# Redesigning a minibinder against a bacterial sigma factor

The target is RNA polymerase subunit sigma-70 from Bacteroidota, possibly one domain of it. Sigma-70 factors guide RNA polymerase to promoters. The binder is a 72-residue helical minibinder.

Target sequence: MSQAEDILLVSQVNLFGRRRAFDTLVRKYQGPVRRLLMGLTAGDRELSADIAQDTFLKAWMYIGTYKATAKFQTWLFSIAYNVFYDYMNLCKKHSHEDIDAKEYFLTNDDASGVEKNIDLYRALEKIRPEQRTAIVLFYLEGQKQDHIARIMGIPLSTVKTHISRGKEQLAKLLKR

Starting binder sequence: MSLREKVKRVFNLAKDELKRRGISEEDIEYFKEIFLYFTIKKFKDFLEDMDFSELKQLIKYALKIAINLNKI

Structure prediction before any mutation:
């Protein structure tokens, strides 16, 4: 039962406010959440850390609403996606002047092993956020498509379209 | 009374409520074995300080969550 640990920890938080139980959930899921966010932010370590911190703050605030209609990781990833999406919408309002600065920074990275990751992140950055998210969840995080639909709050058919179109764009970008 | 005996007694008290909710005896026994084994082995340090009332609340709550996740 891979979920028994999460169930017991969540129950202790909800019934008794046991902070150590929540801290255990953070230690368990901080790596997976940060890895997801590195994919979603296309390699932005500082932004990923900020979004991860906000994710766990919101998880603490809302853990009483976890209805167990999905696994805890799926629920947590949906919070992470929502925080990321809200941040991207805020950045759209602000980032009209800053878009060129980001592109310039990314094109100047030349470290060897990091160079392979940077090519992937540069490609991911150029894909629409919804398609990028579906690609990261499906190919990098190994999520089933019905779980992706639940994480993103969209129909399964839309998840399939995002994966198909994102895969086409990623292939074009990486072959160039 | 050992933690194992406390948990087993609490589960047996919750069992009647689960039966009244229409959950099969086979599913109840399945969750009992897996859930008790994991909770006792993995979380002994968290559980040993709980009194019987707290442990009863915890196990009932945790079983409700487990049933919802498995759509029993």
């Amino acid at each position: 039962m891979s979920q028994a640990e999460d169930i017991l920890l969540v129950s202790q938080v909800n019934l008794f406010g046991r902070r150590r139980a929540f801290d255990t959930l953070v230690r368990k899921y901080q790596g997976p959440v940060r890895r997801l966010l590195m994919g979603l932010t296309a390699g932005d370590r500082e932004l990923s850390a900020d979004i991860a911190q906000d994710t766990f703050l919101k998880a603490w605030m809302y853990i009483g609403t976890y209805k167990a209609t999905a696994k805890f990781q799926t629920w947590l990833f949906s919070i992470a996606y929502n925080v990321f999406y809200d941040y991207m919408n805020l950045c759209k309002k602000h980032s009209h002047e800053d878009i060129d600065a980001k592109e310039y920074f990314l094109t100047n990275d030349d470290a060897s092993g990091v160079e392979k990751n940077i090519d992937l992140y540069r490609a991911l950055e150029k894909i629409r956020p919804e398609q990028r998210t579906a690609i990261v969840l499906f190919y990098l995080e190994g999520q089933k498509q019905d779980h992706i639909a639940r994480i993103m709050g969209i129909p399964l058919s839309t998840v399939k379209t995002h994966i198909s179109r994102g895969k086409e764009q990623l292939a074009k970008l990486l072959k160039r | 009374m050992s933690l194992r005996e406390k948990v087993k007694r609490v589960f047996n008290l919750a069992k009647d409520e689960l039966k009244r909710r229409g959950i099969s005896e086979e599913d109840i026994e399945y969750f009992k074995e897996i859930f008790l084994y994991f909770t006792i082995k993995k979380f002994k340090d968290f559980l040993e300080d709980m009194d019987f009332s707290e442990l009863k609340q915890l196990i009932k709550y945790a079983l409700k969550i487990a049933i919802n996740l498995n759509k029993i």

The site centers on the target's first helix, where Ile7, Leu8, Leu9, Leu15 and Phe16 offer a greasy surface. Glu5, Arg18 and Arg20 add charge, and a loop from Tyr66 to Lys71 lies at one edge. Structures and outcomes alike come from a structure prediction model, not from experiments. For the starting design, the first baseline, the model finds no dependable placement on the target, so its contacts cannot be read.

## 1. Y61W

This substitution exchanges one aromatic residue for a larger one in the binder's helix 3. What Tyr61 touches is unknown. The mutant is predicted to be harmful, and the baseline stays. Trp61 has no reliable placement either; its extra bulk may be unwelcome, but no contacts test that.

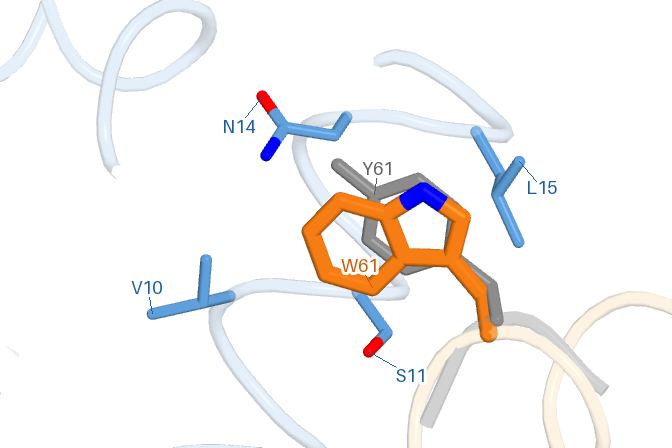
Y61W, with the old side chain gray, the new one orange and target residues Val10, Ser11, Asn14 and Leu15 blue. Dashes in these pictures mark polar contacts in a single prediction; the text follows the consensus of the predictions, so the two can differ.

## 2. F46L

In helix 2, Phe46 gives way to leucine, which is smaller and not aromatic. The old residue's contacts are again undefined. The substitution is predicted to be harmless, and the baseline is kept. Both side chains are greasy, which may be why little changes.

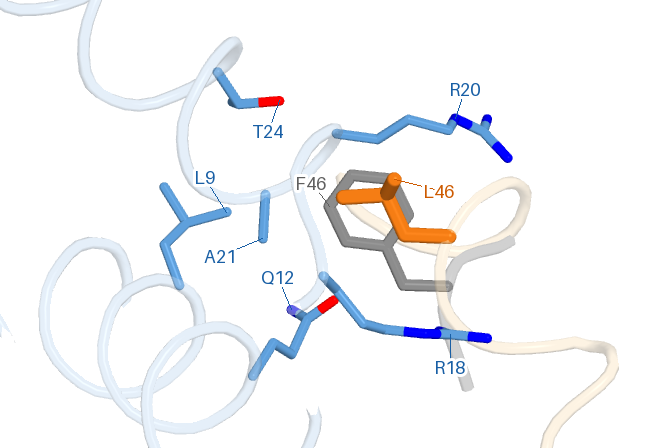
F46L, shown with target residues Leu9, Gln12, Arg18, Arg20, Ala21 and Thr24.

## 3. F43N

Here a polar asparagine replaces Phe43, also in helix 2 and also without readable contacts. The mutant is expected to reduce affinity, so the baseline does not move. Losing a large greasy ring is a plausible cause, though no dependable pose supports it.

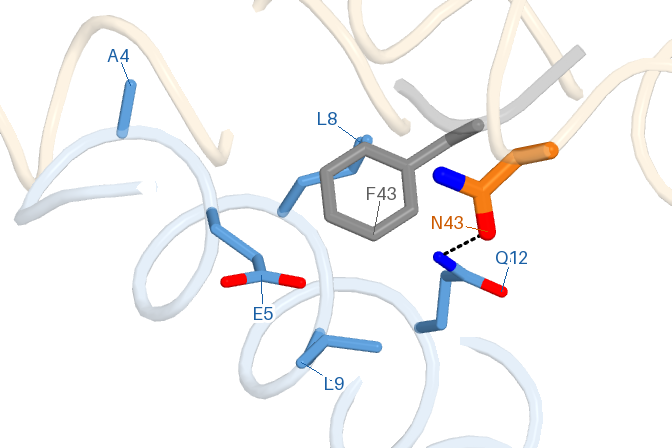
F43N, shown with target residues Ala4, Glu5, Leu8, Leu9 and Gln12.

## 4. A62D

Ala62 sits in helix 3, its surroundings still unresolved, and this substitution gives it a negative charge. It is expected to hurt, and the baseline remains. The new placement is no more certain than the old; a charge may simply suit this position poorly.

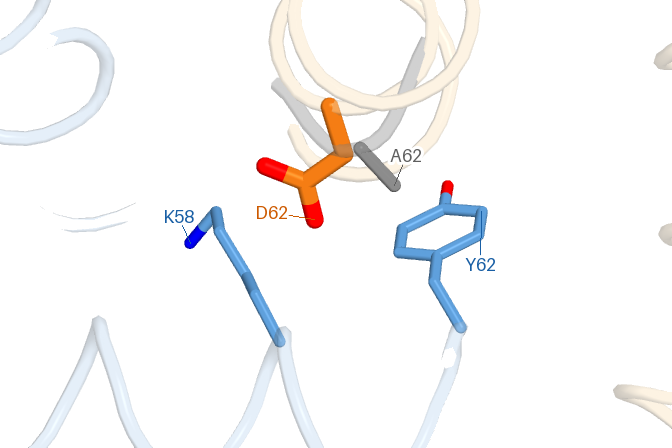
A62D, with the old binder laid onto the new pose and target residues Lys58 and Tyr62 drawn.

## 5. A62Y

The same alanine, its contacts still unknown, now becomes a bulky tyrosine. The model predicts a harmful change, and the baseline stands. Tyr62 gains no trustworthy contacts, and size is the likeliest objection.

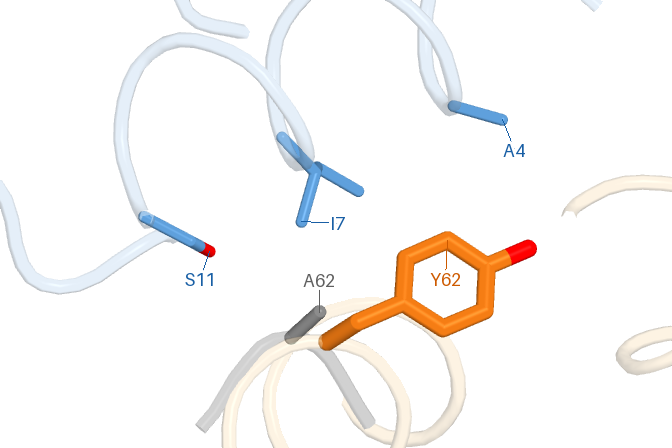
A62Y, shown with target residues Ala4, Ile7 and Ser11.

## 6. A62L

Leucine at position 62 is greasy like alanine but larger. As before, there are no baseline contacts to compare. The mutant is expected to reduce affinity and is not carried forward. Leu62 also lacks a confident position, and the result is consistent with limited room here.

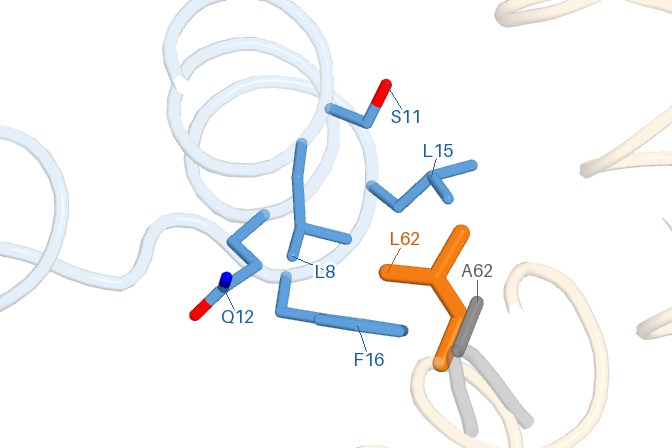
A62L, with the old binder laid onto the new pose and target residues Leu8, Ser11, Gln12, Leu15 and Phe16 drawn.

## 7. I34D

In helix 2, greasy Ile34, with no defined partners, becomes a negatively charged aspartate. This substitution is expected to enhance affinity by a large margin, and the mutant becomes the new baseline. The model now places the binder well enough to read contacts: Asp34 lies lightly against the target's Met1 and Ala4. Its charge may suit the positive amino group at the start of the target chain.

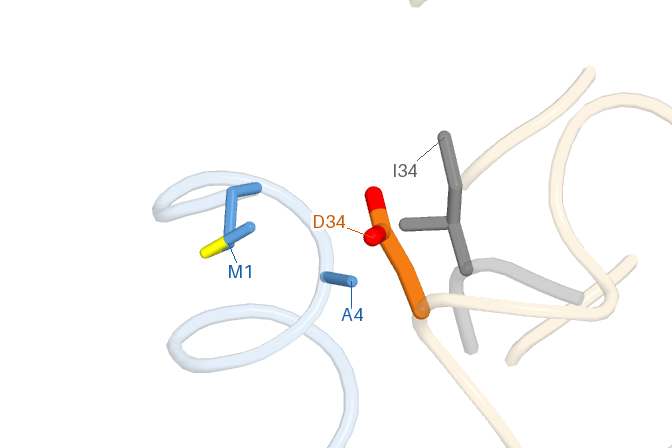
I34D, with the old binder laid onto the new pose and target residues Met1 and Ala4 drawn.

## 8. F46L

The substitution from trial 2 returns on the new baseline. Phe46 now packs against the target's Arg20, and its backbone hydrogen-bonds to Arg18. The change is again predicted to be harmless, and the baseline is unchanged. Leu46 keeps both contacts, so a smaller greasy side chain seems sufficient.

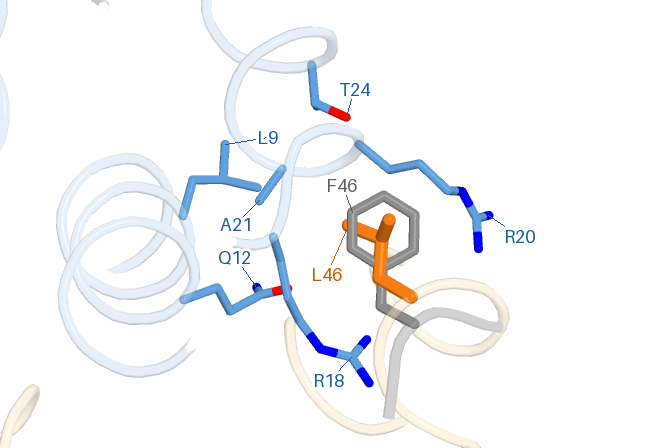
F46L on the newer baseline, shown with target residues Leu9, Gln12, Arg18, Arg20, Ala21 and Thr24.

## 9. Y61F, A62G

Two neighbors in helix 3 change together. Tyr61 packs on the target's Ser11 and Leu15, and Ala62 on Leu8. The pair is predicted to be strongly harmful, and the baseline holds. Phe61 retains both contacts, but Gly62 only grazes Ile7 and Ser11, and the binder's Gln57 loses Leu15 and Phe16. Glycine may loosen the helix, though the pair cannot show which change does the damage.

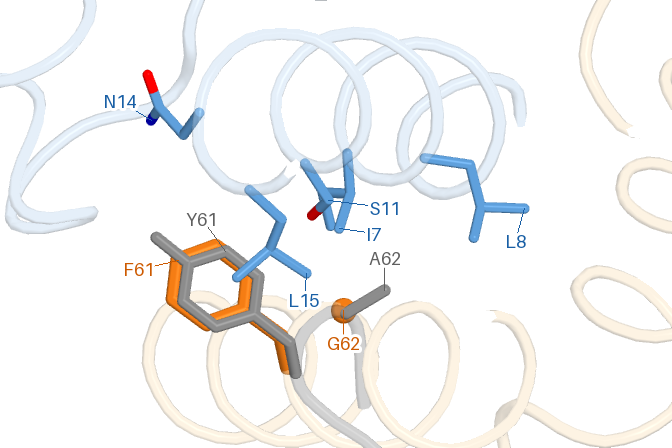
Y61F and A62G, shown with target residues Ile7, Leu8, Ser11, Asn14 and Leu15.

## 10. A62V

Alone this time, Ala62 becomes valine, a modest increase in size at a residue that packs on the target's Leu8. It is expected to hurt badly, and the baseline stays in place. The confident placement disappears, so no new contacts can be listed. Even a little extra bulk may be too much here.

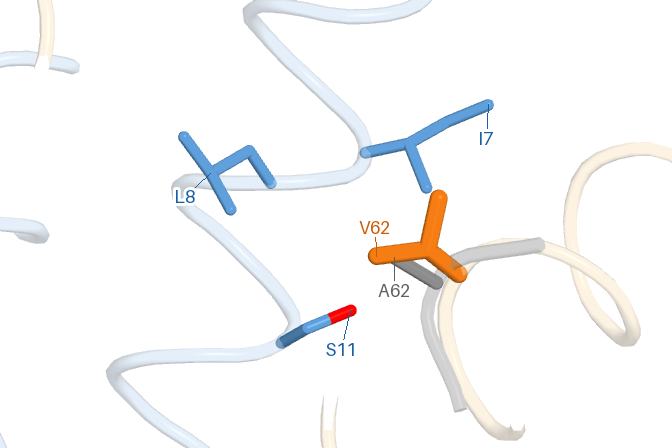
A62V, shown with target residues Ile7, Leu8 and Ser11.

## 11. L47F, I65L

Leu47, near the end of helix 2, lightly meets the target's Gln12 and Arg18; Ile65, in helix 3, packs on Ile7 and Ala68. They become phenylalanine and leucine. Together they are expected to enhance affinity, and this mutant is the new baseline. Phe47 packs firmly on Gln12, while Leu65 keeps its contacts and adds Lys67. Elsewhere in the binder, Phe43 trades Leu8 for Thr24, Phe46 gains Leu9, Asp45's backbone hydrogen-bonds to Arg20, and Leu69 loses Ile7. The larger ring at 47 may help, but the two contributions are not separated.

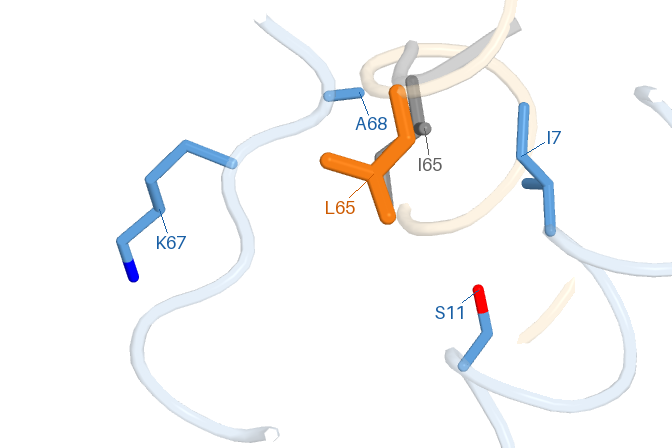
I65L, shown with target residues Ile7, Ser11, Lys67 and Ala68.

## 12. A66I

Ala66, in helix 3, makes slight contact with the target's Ile7, and isoleucine offers more greasy surface. The substitution is predicted to be harmless, neither gaining nor losing noticeably, so the baseline is retained. Ile66 does pack on Ile7. Asp34's side chain now hydrogen-bonds to the backbones of Gln3 and Ala4 and packs on Ala4, but it leaves Met1, and both Phe38 and Thr39 lose Leu8. Gains and losses may roughly cancel.

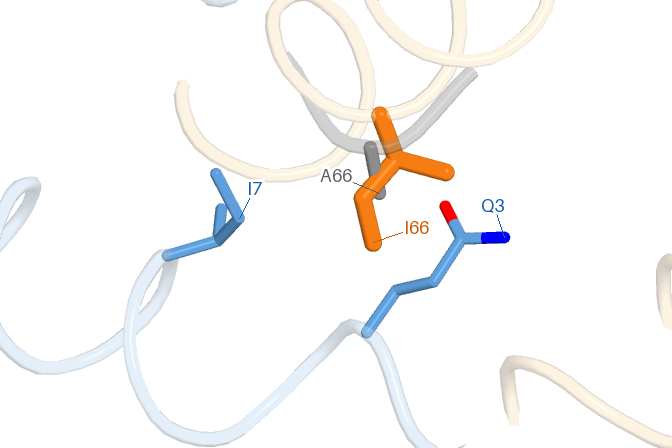
A66I, shown with target residues Gln3 and Ile7.

## 13. F38I

Phe38, in helix 2, packs on the target's Ala4, Glu5 and Leu8; isoleucine is smaller but still greasy. The mutant is expected neither to help nor to hurt, and the baseline persists. Ile38 keeps all three contacts, which may explain the tie. Nearby, Lys42 gains Glu5, Phe46's backbone hydrogen bond moves from Arg18 to Gln12, and Met50 loses Arg18.

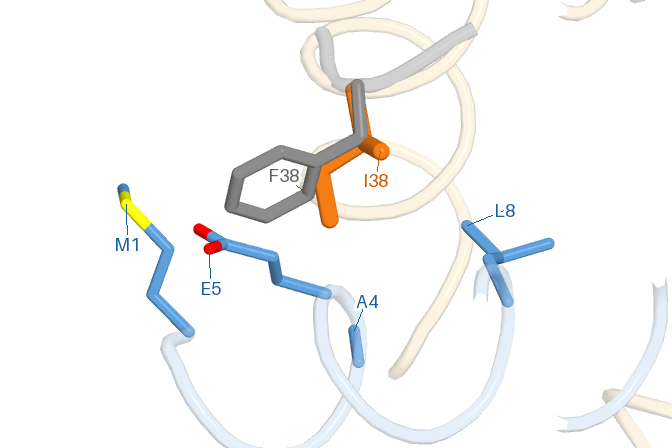
F38I, shown with target residues Met1, Ala4, Glu5 and Leu8.

## 14. T39V, L69K

Thr39, in helix 2, packs on the target's Leu8. Leu69, in helix 3, packs on Gln3, Ala68, Ala70 and Lys71. They become valine and lysine. This pair is predicted to be very harmful, and the baseline is untouched. Neither new residue has a dependable position. Lysine may be repelled by the target's nearby Lys71, although the share due to T39V is unknown.

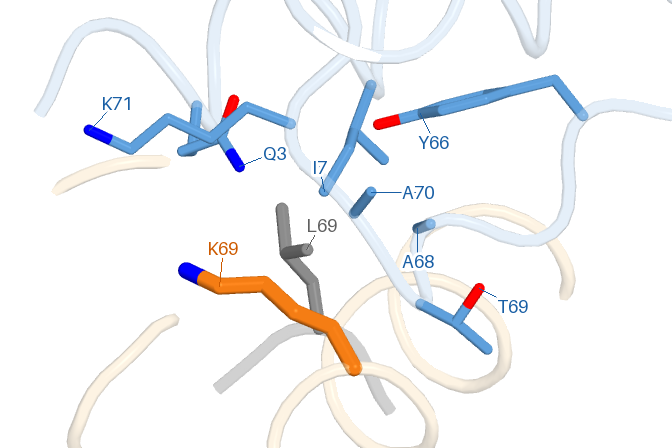
L69K, shown with target residues Gln3, Ile7, Tyr66, Ala68, Thr69, Ala70 and Lys71.

## 15. D34Q, D45E

Two helix 2 aspartates change: Asp34, which packs on the target's Met1, to neutral glutamine, and Asp45, whose backbone hydrogen-bonds to Arg20, to the longer glutamate. The mutant is expected to reduce affinity severely, and the baseline survives. Confidence in the placement is lost. Removing the charge at 34 is a plausible cause, but D45E cannot be excluded.

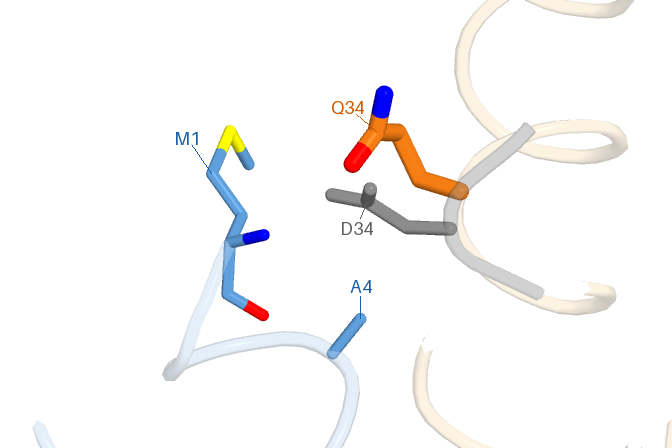
D34Q, with the variant laid onto the earlier design's pose and target residues Met1 and Ala4 drawn.

## 16. F38I, F46L

Two substitutions already tried singly are combined. Phe38 packs on the target's Ala4, Glu5 and Leu8; Phe46 packs on Leu9, Gln12, Arg20 and Ala21, with a backbone hydrogen bond to Arg18. Together they are predicted to be harmless, and the baseline carries on. Ile38 keeps Glu5 and Leu8. Leu46 keeps Arg20, and its backbone bonds to Gln12 instead. Asp34 gains Ala4, Lys42 gains Glu5 and Phe47 gains Leu8, while Thr39 loses Leu8, Met50 loses Arg18 and Asn68 loses a hydrogen bond to Ala68's backbone. The remaining greasy contacts may be enough.

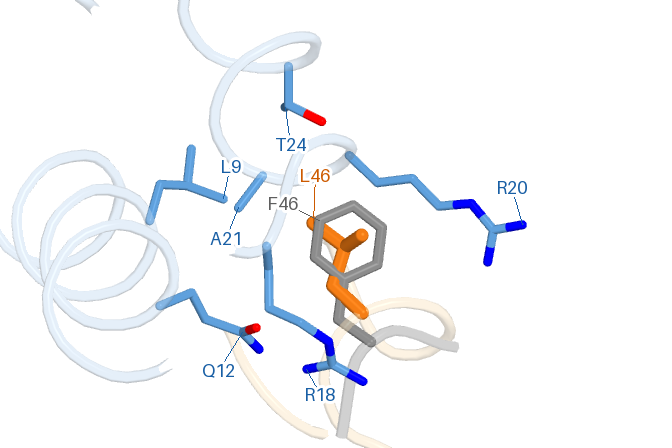
F46L from the double mutant, shown with target residues Leu9, Gln12, Arg18, Arg20, Ala21 and Thr24.

## 17. Y30E, M50L

Tyr30, in helix 2, packs on the target's Met1, and Met50, in the loop before helix 3, packs on Phe16 and Arg18. They become glutamate and leucine. The pair is expected to hurt greatly, and the baseline is not replaced. Glu30 finds no lasting partner, and Leu50 keeps only Phe16. Asp34 also loses Met1, and Phe35 loses Ala4; new contacts from Phe31 and Phe47 do not compensate. Losing the ring at 30 may matter most, but the pair leaves this open.

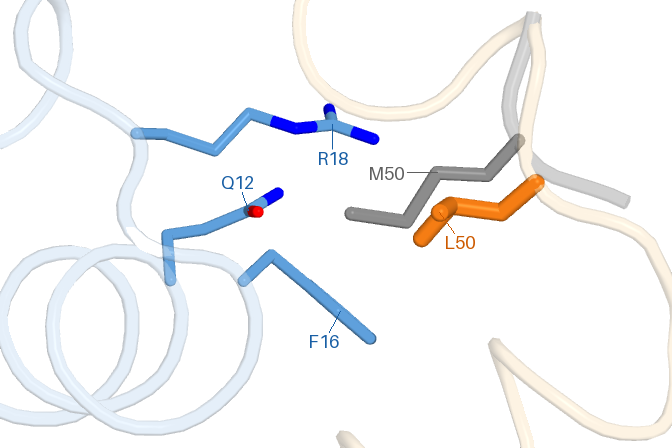
M50L, shown with target residues Gln12, Phe16 and Arg18.

## The final design

The best design overall is the mutant from trial 11, which carries I34D, L47F and I65L. It is predicted to bind far better than the start, with a confidently modelled interface.

Final binder sequence: MSLREKVKRVFNLAKDELKRRGISEEDIEYFKEDFLYFTIKKFKDFFEDMDFSELKQLIKYALKLAINLNKI

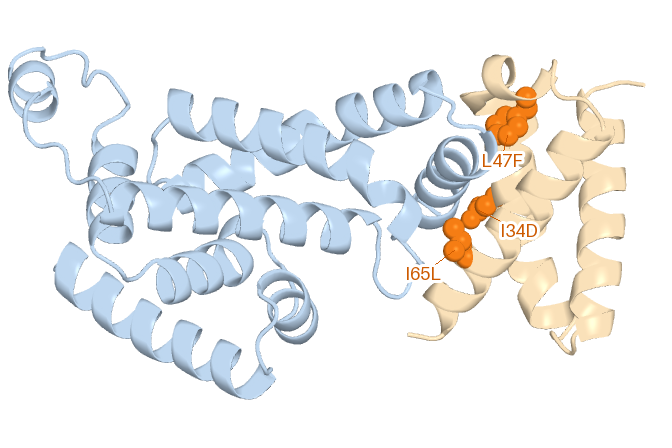
The whole final complex, with the target pale blue, the binder pale orange and the side chains that differ from the start as orange spheres.

## What this target wants from a binder

The predictions favor two binder helices lying along the target's first helix. From helix 2, Phe35, Phe38, Phe43, Phe46 and Phe47 cover a stretch from Ala4 to Ala21 and Thr24. This surface wants greasy side chains, but not always aromatic ones: isoleucine at 38 and leucine at 46 are tolerated, alone and together. Asparagine at 43 is not favored.

Near the start of the target chain, aspartate at 34 is strongly preferred to isoleucine. Glutamine also looks poor there, though it was tried only alongside D45E. Tyr30 packs on Met1 close by and is best kept, since glutamate fares badly in a pair. Lys42 forms a salt bridge with the target's Glu5, a sensible match of charges.

From helix 3, Leu58 and Tyr61 pack on Ser11 and Leu15, and Tyr61 also hydrogen-bonds to Asn14. Tryptophan at 61 is disfavored, while phenylalanine is unresolved because it came with A62G. Position 62 should stay alanine: every larger residue tried is predicted to hurt, and glycine does poorly in its pair. Position 66 accepts either alanine or isoleucine.

At the target's loop, Leu65 and Leu69 supply greasy contact, and Asn68 hydrogen-bonds to the backbones of Lys67 and Ala68. A lysine at 69 is best avoided beside Lys71, with the caveat that it was tested only with T39V. The benefit of Phe47 and Leu65 is likewise known only for the two together.